# Reading an antibody interface with glutaredoxin, swap by swap

The target is a glutaredoxin from Gammaproteobacteria, a member of a family of small redox proteins.

Target sequence: MKNIKVLGSGCANCRKTCQVIEEVAFDAGETIQLEKVDAIEEIARYGILRTPGVVMDGKVVHSGGVPEREKVAQWFAHH

Starting antibody Fv: VH: QVQLVQSGAEVKKPGASVKVSCKAFGYKFLGYNIHWVRQAPGQGLEWVGWIFPLSGKTNYAQKFQGRVTMTRDTSISTAYMELSRLRSDDTAVYYCARLVGFKNGDNIWGQGTMVTVSS VL: DIQMTQSPSSVSASVGDRVTIACRASESIDDYLNWYQQRPGKAPQLLIYAASTLKSGVPSRFSGSGSGTDFTLTINSLQPEDFATYYCQQTRSSSFTFGGGTKLEIK

Predicted structure:
Amino acid sequence: MKNIKVLGSGCANCRKTCQVIEEVAFDAGETIQLEKVDAIEEIARYGILRTPGVVMDGKVVHSGGVPEREKVAQWFAHH
Amino acid sequence: QVQLVQSGAEVKKPGASVKVSCKAFGYKFLGYNIHWVRQAPGQGLEWVGWIFPLSGKTNYAQKFQGRVTMTRDTSISTAYMELSRLRSDDTAVYYCARLVGFKNGDNIWGQGTMVTVSS
Amino acid sequence: DIQMTQSPSSVSASVGDRVTIACRASESIDDYLNWYQQRPGKAPQLLIYAASTLKSGVPSRFSGSGSGTDFTLTINSLQPEDFATYYCQQTRSSSFTFGGGTKLEIK
């Protein structure tokens, strides 16, 4: 199981980012826990300058704009 | 133009194997599952399985477990389905399709490959 | 495994008729249901996804309804090009199961 945080407000790009992550995880046969984080202090802790940000298991994997589906797929490529 | 192009028709004898190819054009091959669906003459659609091209992970219908192998070659954006120990009731058109799960209408089908198994 | 049961298996109708096709899932699939049209010798074509959302370019005489386990495809005012076979498909599980199909024939 992978723990994923989507950092940012409830804007359209943040919602699209969540949707892409859920779609790819489902297609890859991966179980995830997905959390939306909009607290500015928590977002700043990760050092990103642009939202949406994506944190997987404590590591920033994406910052700025809706991630491309192939990029998201790479997050699930291995064990 | 987004499309899937399949290999040509095959005629096989019982007991042989067949390998059908499916080449993807116009999209990021690694990011989308390729599903295989077959249809025997005059019959309905039957889901065979999928492959996730980036990892090579597969999921097969129980009916085909042990006889089907799905693979891909990421360098040429091509998926393969191999079915072994063929019998006459494996005669069907085999489709590859890019189907996205969830509630998504993005749906691309190959043209189909006729596989005929006869003595 | 989620089983999909379609009824009827075939129906005869005339141009201009209204036809209803039913699909039942063996367990709740929420609204994760697709409808396909297949003409002889052709690959299936998606008509409806998410139970009721028409794919772009699909005529408005097609409609889908239902959620949970019971779903319906309705075709209003049949046209000659609508005589084909129709399939439902669930996408709730990773094994994308199809219904057995409904052949729509001209009377």

The site spans two helical stretches, Q19 to A28 and R69 to F76, and the loop residues just after each. Antibody residues carry H: or L: for the heavy or light chain, target residues have no prefix, and numbering is sequential along each chain.

All structures and outcomes here come from prediction, and none from measurement. Each variant is built on the running best, and its swaps carry forward only if it ranks higher.

## 1. L:T91I

L:T91, in CDR-L3, only grazes F26. When L:T91I is introduced, the predicted complex is far weaker. The variant cannot be placed reliably on the target, so contacts offer no explanation. The bulkier isoleucine may disturb the loop.

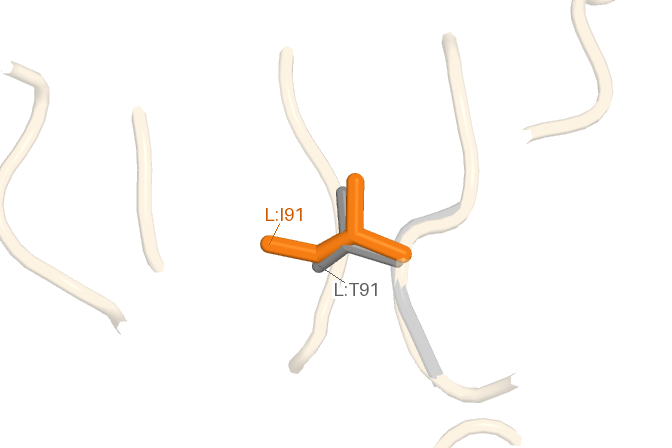
L:T91I laid onto the earlier pose, with the old side chain gray and the new one orange; target residues, otherwise blue, are too distant to be drawn. Dashes in these pictures mark polar contacts in a single prediction; a bond that most other predictions lack is treated as absent in the text.

## 2. H:G31S and H:F52Y

The H:G31 backbone hydrogen-bonds to R69, and H:F52 rests against A28 and A73. With H:G31S and H:F52Y, binding is expected to stay about level with the running best. Serine keeps the bond and adds packing on R69, while tyrosine loses A73 and H:G101 loses its backbone bond to D27. Gains and losses may cancel.

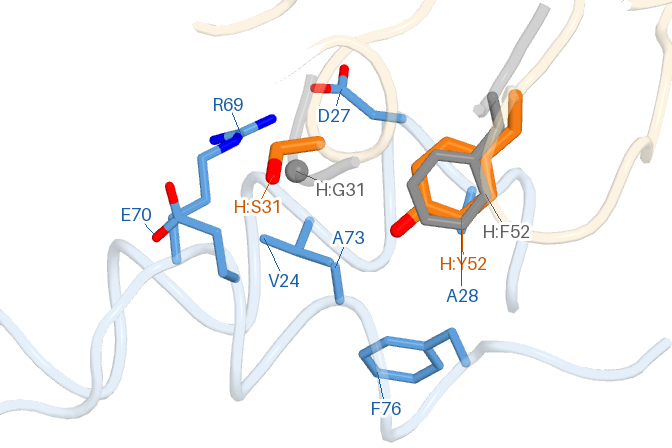
H:G31S and H:F52Y, with A28, R69 and A73.

## 3. L:T91S and L:S94R

L:T91 and L:S94 both skim F26. Introduce L:T91S and L:S94R and what you get is a large improvement in predicted binding, and a new running best.

L:R94 lies against F26 and G29 and hydrogen-bonds to the backbone of F26 and E30. Its reach to the end of the helix probably helps, since L:S91 still hardly meets the target, but neither swap is tested alone.

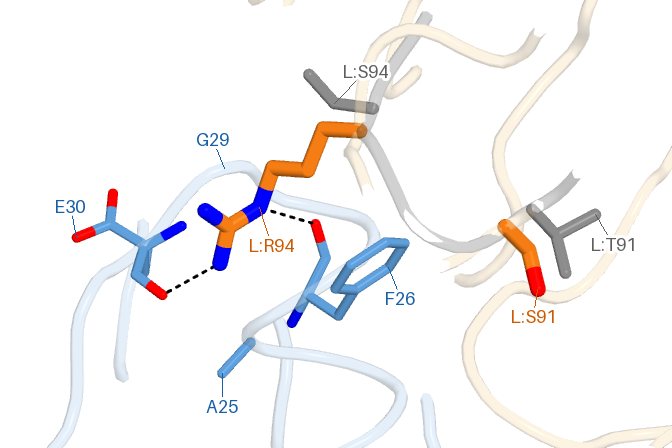
L:T91S and L:S94R, with F26, G29 and E30.

## 4. H:F52V and L:R94K

H:F52 now contacts D27, A28 and A73, while L:R94 engages F26, G29 and E30. When H:F52V and L:R94K are introduced, the modelled complex is weaker. Valine scarcely reaches D27 and A28, and lysine keeps only G29, without arginine's backbone bonds. Either loss could be responsible.

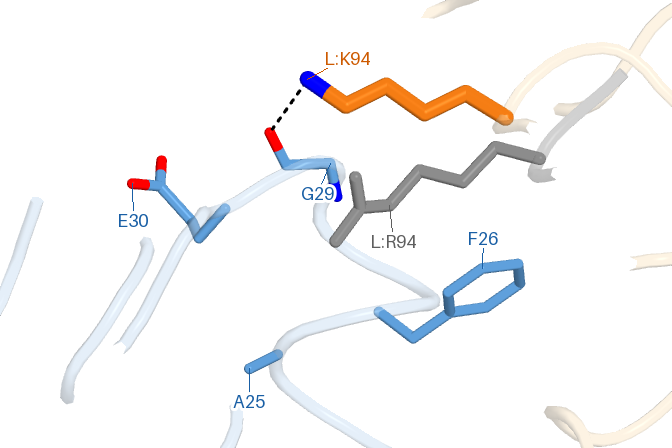
L:R94K, with F26, G29 and E30.

## 5. H:Y32D and H:F52M

H:Y32 leans on R69, and H:F52 on D27, A28 and A73. Once H:Y32D and H:F52M are in place, binding is expected to fall sharply. No dependable pose emerges, so it is only a guess that removing both rings costs too much packing.

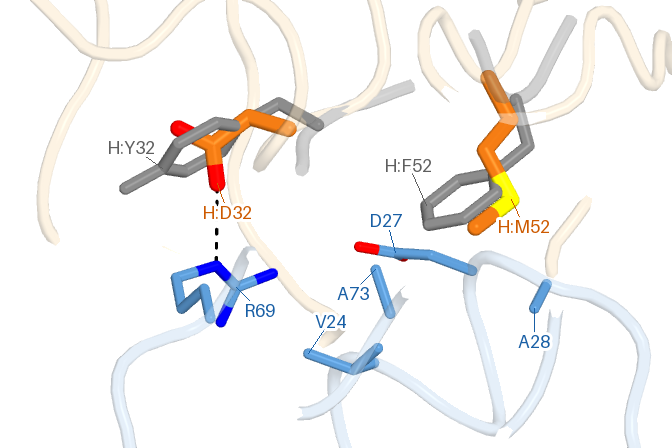
H:Y32D and H:F52M, with D27, A28, R69 and A73.

## 6. H:Y32L

Here H:Y32, the CDR-H1 neighbor of R69, changes alone. Introduce H:Y32L and you get a decline in predicted binding. Leucine still meets R69, but the H:G101 bond to D27 disappears. The flat ring may support the surrounding loops better than a branched side chain does.

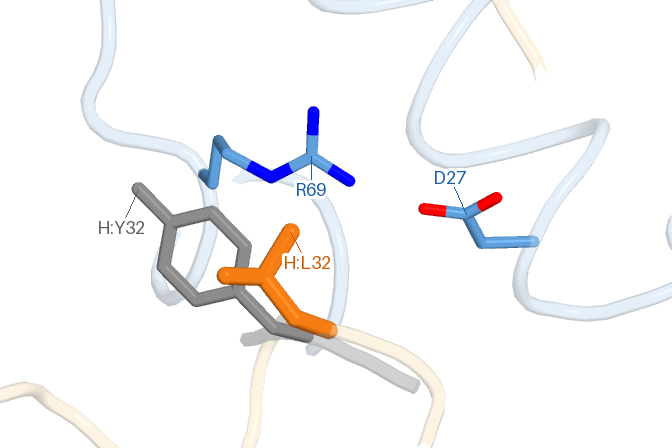
H:Y32L, with D27 and R69.

## 7. H:K28G and H:V100R

H:K28 forms a salt bridge with E68, and H:V100 brushes E23, D27 and R69. When H:K28G and H:V100R are introduced, predicted binding hardly changes. Glycine gives up the E68 bridge. Arginine makes one with E23 but sits near the positive R69, so the electrostatic effects plausibly offset each other.

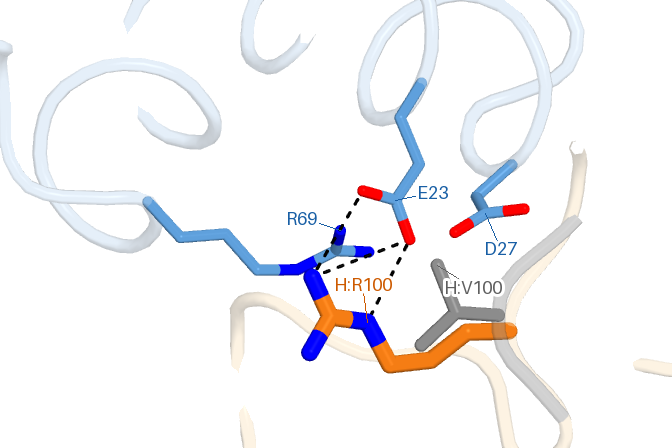
H:V100R, with E23, D27 and R69.

## 8. H:V100D and L:F96Y

H:V100 lies at the fringe of E23, D27 and R69, while L:F96 presses on F26. With H:V100D and L:F96Y, binding is expected to drop far below the running best.

Tyrosine keeps F26, but aspartate finds no stable partner, and CDR-H3 loses contacts with E23, F26 and D27. Repulsion from the acidic helix is a reasonable suspect, though the added hydroxyl may also matter.

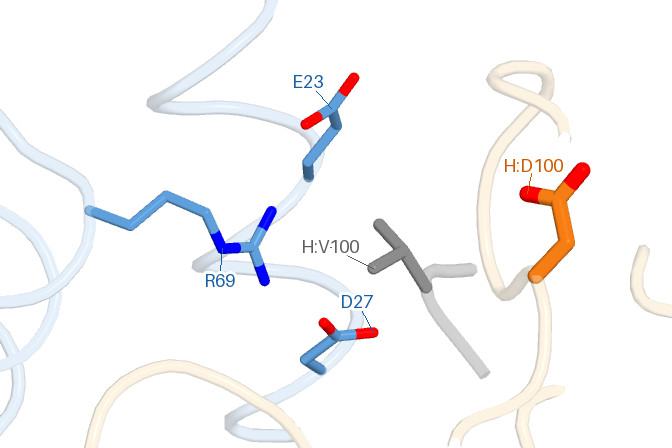
H:V100D, with E23, D27 and R69.

## 9. H:N104K

H:N104 touches E23 and hydrogen-bonds to it. Introduce H:N104K and you get no real shift in computed binding. Lysine stays against E23 with neither that bond nor a salt bridge. The bond may be worth little, or general charge attraction may replace it.

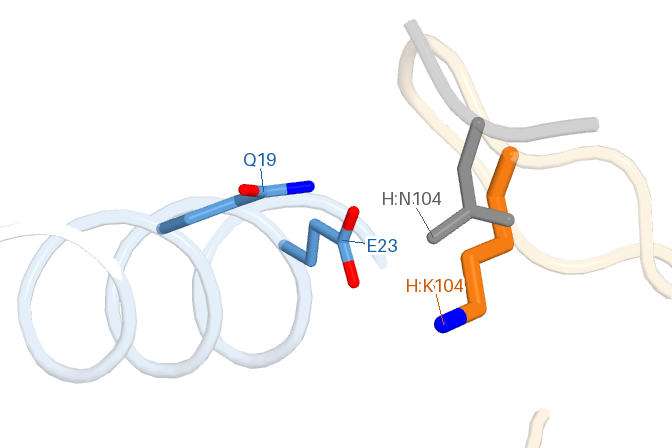
H:N104K, with Q19 and E23.

## 10. H:N33R and H:F52I

H:N33 sits against D27 and hydrogen-bonds to its backbone, while H:F52 covers D27, A28 and A73. When H:N33R and H:F52I are introduced, the predicted complex is far weaker. Its geometry is too uncertain to read. Arginine may crowd a space that suits asparagine, but the two swaps cannot be separated here.

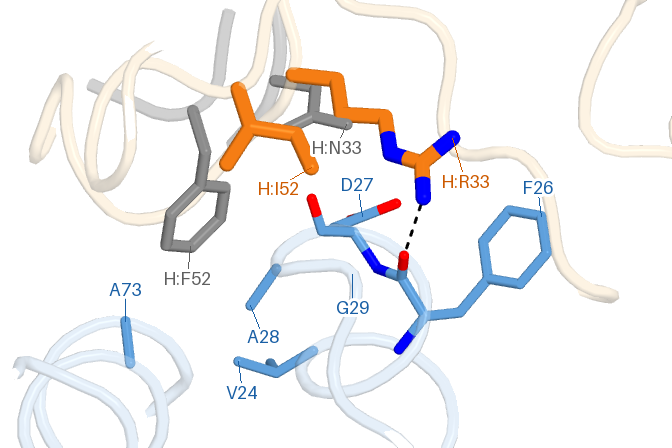
H:N33R and H:F52I, with D27, A28 and A73.

## 11. H:W50N and H:L54N

In CDR-H2, H:W50 covers G29, and H:L54 lies along A73, Q74 and A77. Once H:W50N and H:L54N are made, binding is expected to decrease. H:N50 has no lasting contact, H:N54 keeps only A73, and polar links to D27, G29 and E68 vanish elsewhere. Small polar amides probably make poor covers for glycine and alanine surfaces.

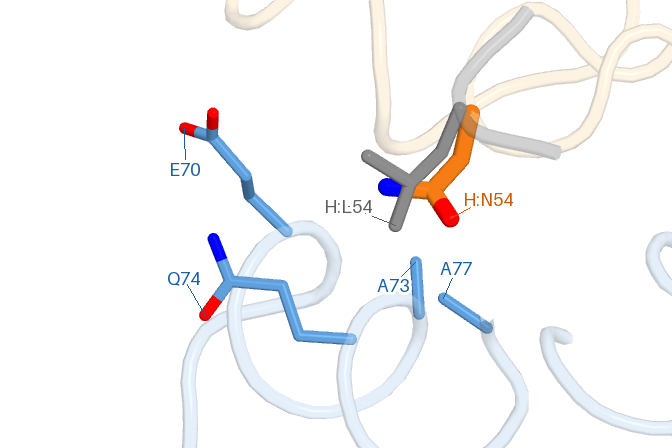
H:L54N, with A73, Q74 and A77.

## 12. H:F102R and L:R94F

H:F102 contacts E22, E23 and F26, while L:R94 touches F26 and G29 and bonds to the backbone of F26 and E30. Introduce H:F102R and L:R94F and predicted binding improves, making this the running best.

L:F94 packs against F26, G29 and E30, suggesting that a broad ring can stand in for the hydrogen bonds. H:R102 keeps F26 and brings positive charge toward an acidic helix, and H:K57 gains a salt bridge with E30. Either swap could supply the gain.

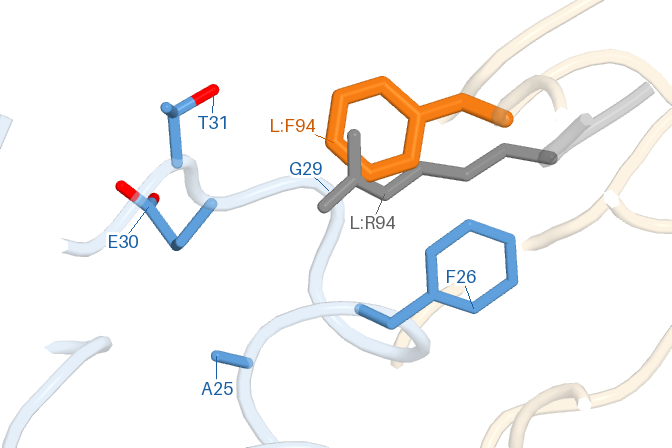
L:R94F, with F26, G29 and E30.

## 13. H:Y32D and H:S55W

H:Y32 rests on R69, and H:S55 on A77. When H:Y32D and H:S55W are introduced, the modelled complex is far weaker.

Aspartate forms a salt bridge with R69 but lies near the negative D27. Tryptophan spreads over A28, F76 and A77, while H:L54 loses A77. Both variants containing H:Y32D fare very poorly, which casts suspicion on that swap without isolating it.

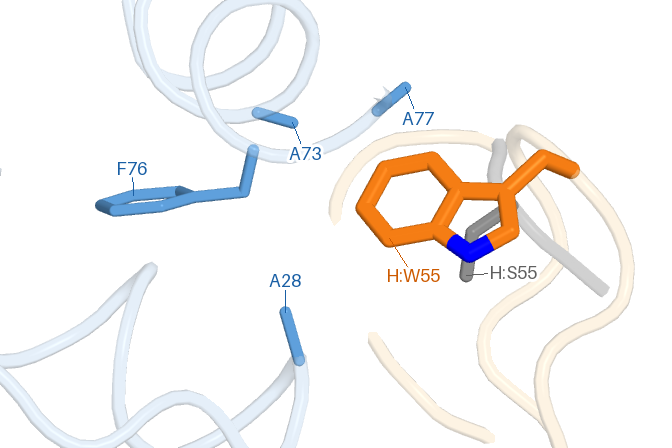
H:S55W, with A28, F76 and A77.

## 14. H:G101K

H:G101 hydrogen-bonds to D27 through its backbone. With H:G101K, binding is expected to decrease relative to the running best. The bond is gone, and lysine contacts F26 while H:R102 no longer does. Glycine's small size or flexibility probably lets CDR-H3 settle against the helix.

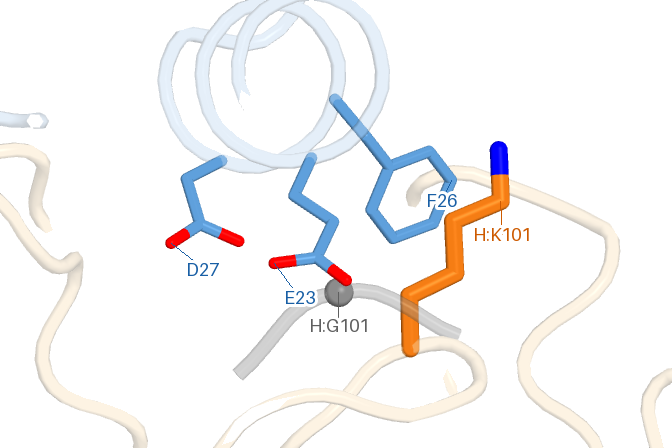
H:G101K, with E23, F26 and D27.

## 15. H:F52I

H:F52 spans both helices through D27, A28 and A73. Introduce H:F52I alone and the result is a decline in predicted binding. Isoleucine retains only A28, and H:K57 loses its E30 salt bridge. A side chain that branches close to the backbone may fit badly here, consistent with the valine in variant 4.

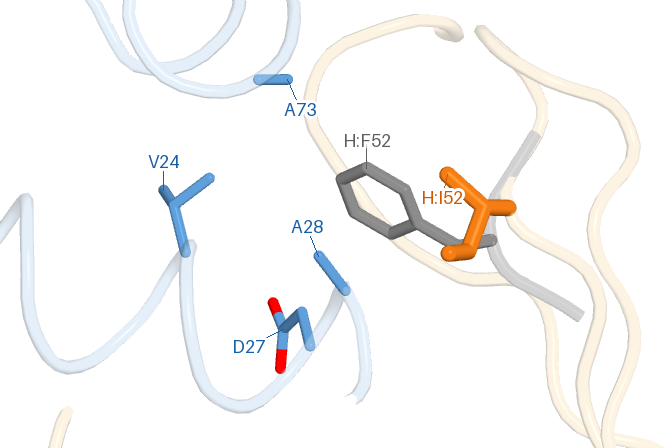
H:F52I, with D27, A28 and A73.

## 16. H:L54I and H:S55T

H:L54 meets A73, Q74 and A77, and H:S55 also touches A77. When H:L54I and H:S55T are introduced, the predicted complex is about as tight as before. These conservative swaps preserve that packing, which may be why the loss of polar links to E23, D27 and E68 is tolerated.

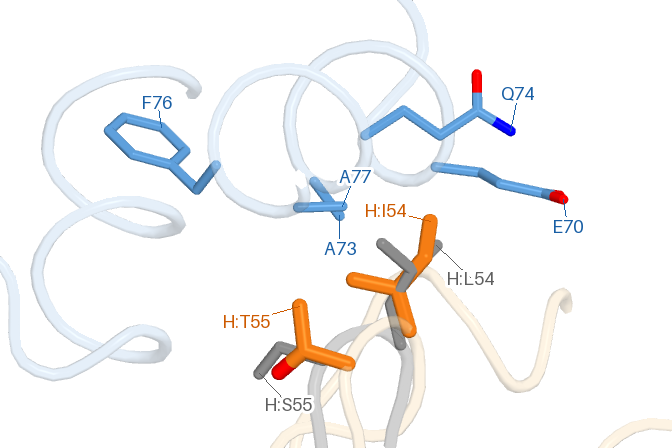
H:L54I and H:S55T, with A73, Q74 and A77.

## 17. H:L54V

H:L54, still against A73, Q74 and A77, now changes alone. Once H:L54V is made, binding is expected to increase, and the variant becomes the running best.

Valine holds the same partners, while H:F52 additionally reaches V24 and F76. The shorter side chain may let CDR-H2 sit closer, outweighing the lost salt bridges to E30 and E68.

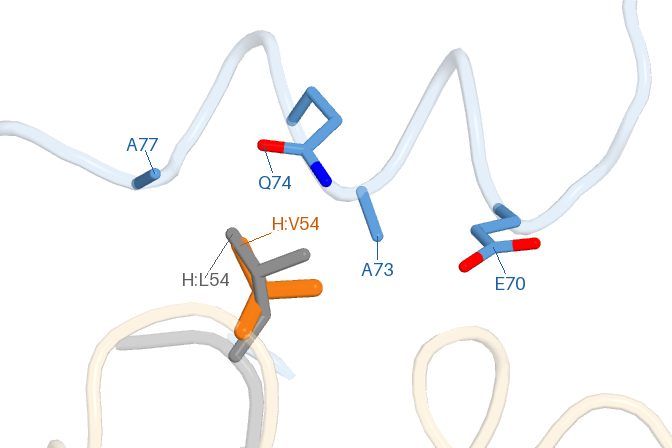
H:L54V, with A73, Q74 and A77.

## 18. H:F52E and L:F94Y

H:F52 contacts V24, D27, A28, A73 and F76, and L:F94 covers F26, G29 and E30. Introduce H:F52E and L:F94Y and you get little shift in predicted binding.

Glutamate keeps only A28, while tyrosine hydrogen-bonds to the E30 backbone and H:K28 gains a salt bridge with E70. Compensation is possible, but the contacts do not fully explain why losing so much packing costs so little.

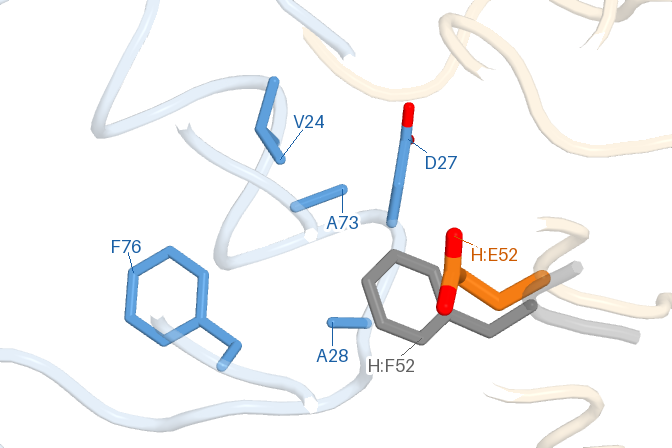
H:F52E, with V24, D27, A28, A73 and F76.

## What this target wants

The overall best is variant 17, predicted to bind far better than the start, with a confidently modelled interface. It differs from the start by H:L54V, H:F102R, L:T91S and L:S94F.

Its sequence: VH: QVQLVQSGAEVKKPGASVKVSCKAFGYKFLGYNIHWVRQAPGQGLEWVGWIFPVSGKTNYAQKFQGRVTMTRDTSISTAYMELSRLRSDDTAVYYCARLVGRKNGDNIWGQGTMVTVSS VL: DIQMTQSPSSVSASVGDRVTIACRASESIDDYLNWYQQRPGKAPQLLIYAASTLKSGVPSRFSGSGSGTDFTLTINSLQPEDFATYYCQQSRSFSFTFGGGTKLEIK

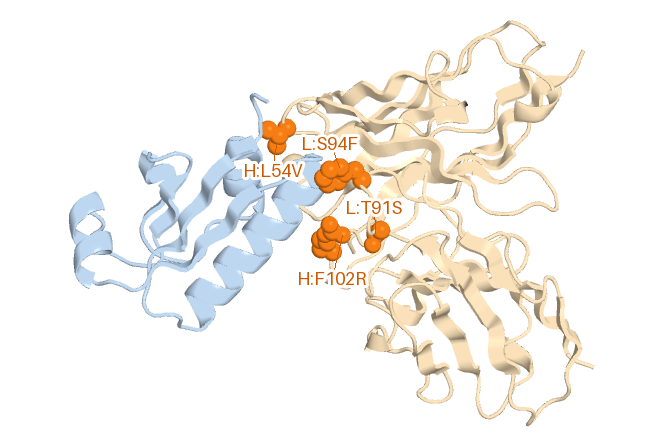
The final complex, with the target pale blue, the antibody pale orange and side chains that differ from the start as orange spheres.

The predictions favor covering F26 and the G29–E30 loop with large side chains. An aromatic ring or arginine suits L:94, alongside L:F96, H:W50 and H:R102. Between the helices, they favor phenylalanine over isoleucine at H:52, although tyrosine and glutamate are tolerated in paired swaps. Compact valine does best at H:54, against A73, Q74 and A77.

Around D27 and R69, they favor keeping the ring of H:Y32, the small amide of H:N33 and glycine at H:101. Side-chain polar bonds from H:K28 and H:N104 look more dispensable.

The predictions argue most directly against isoleucine at L:91 or H:52, leucine at H:32 and lysine at H:101. Paired swaps also caution against aspartate near the acidic helix at H:32 or H:100, arginine at H:33, and asparagine at H:50 and H:54.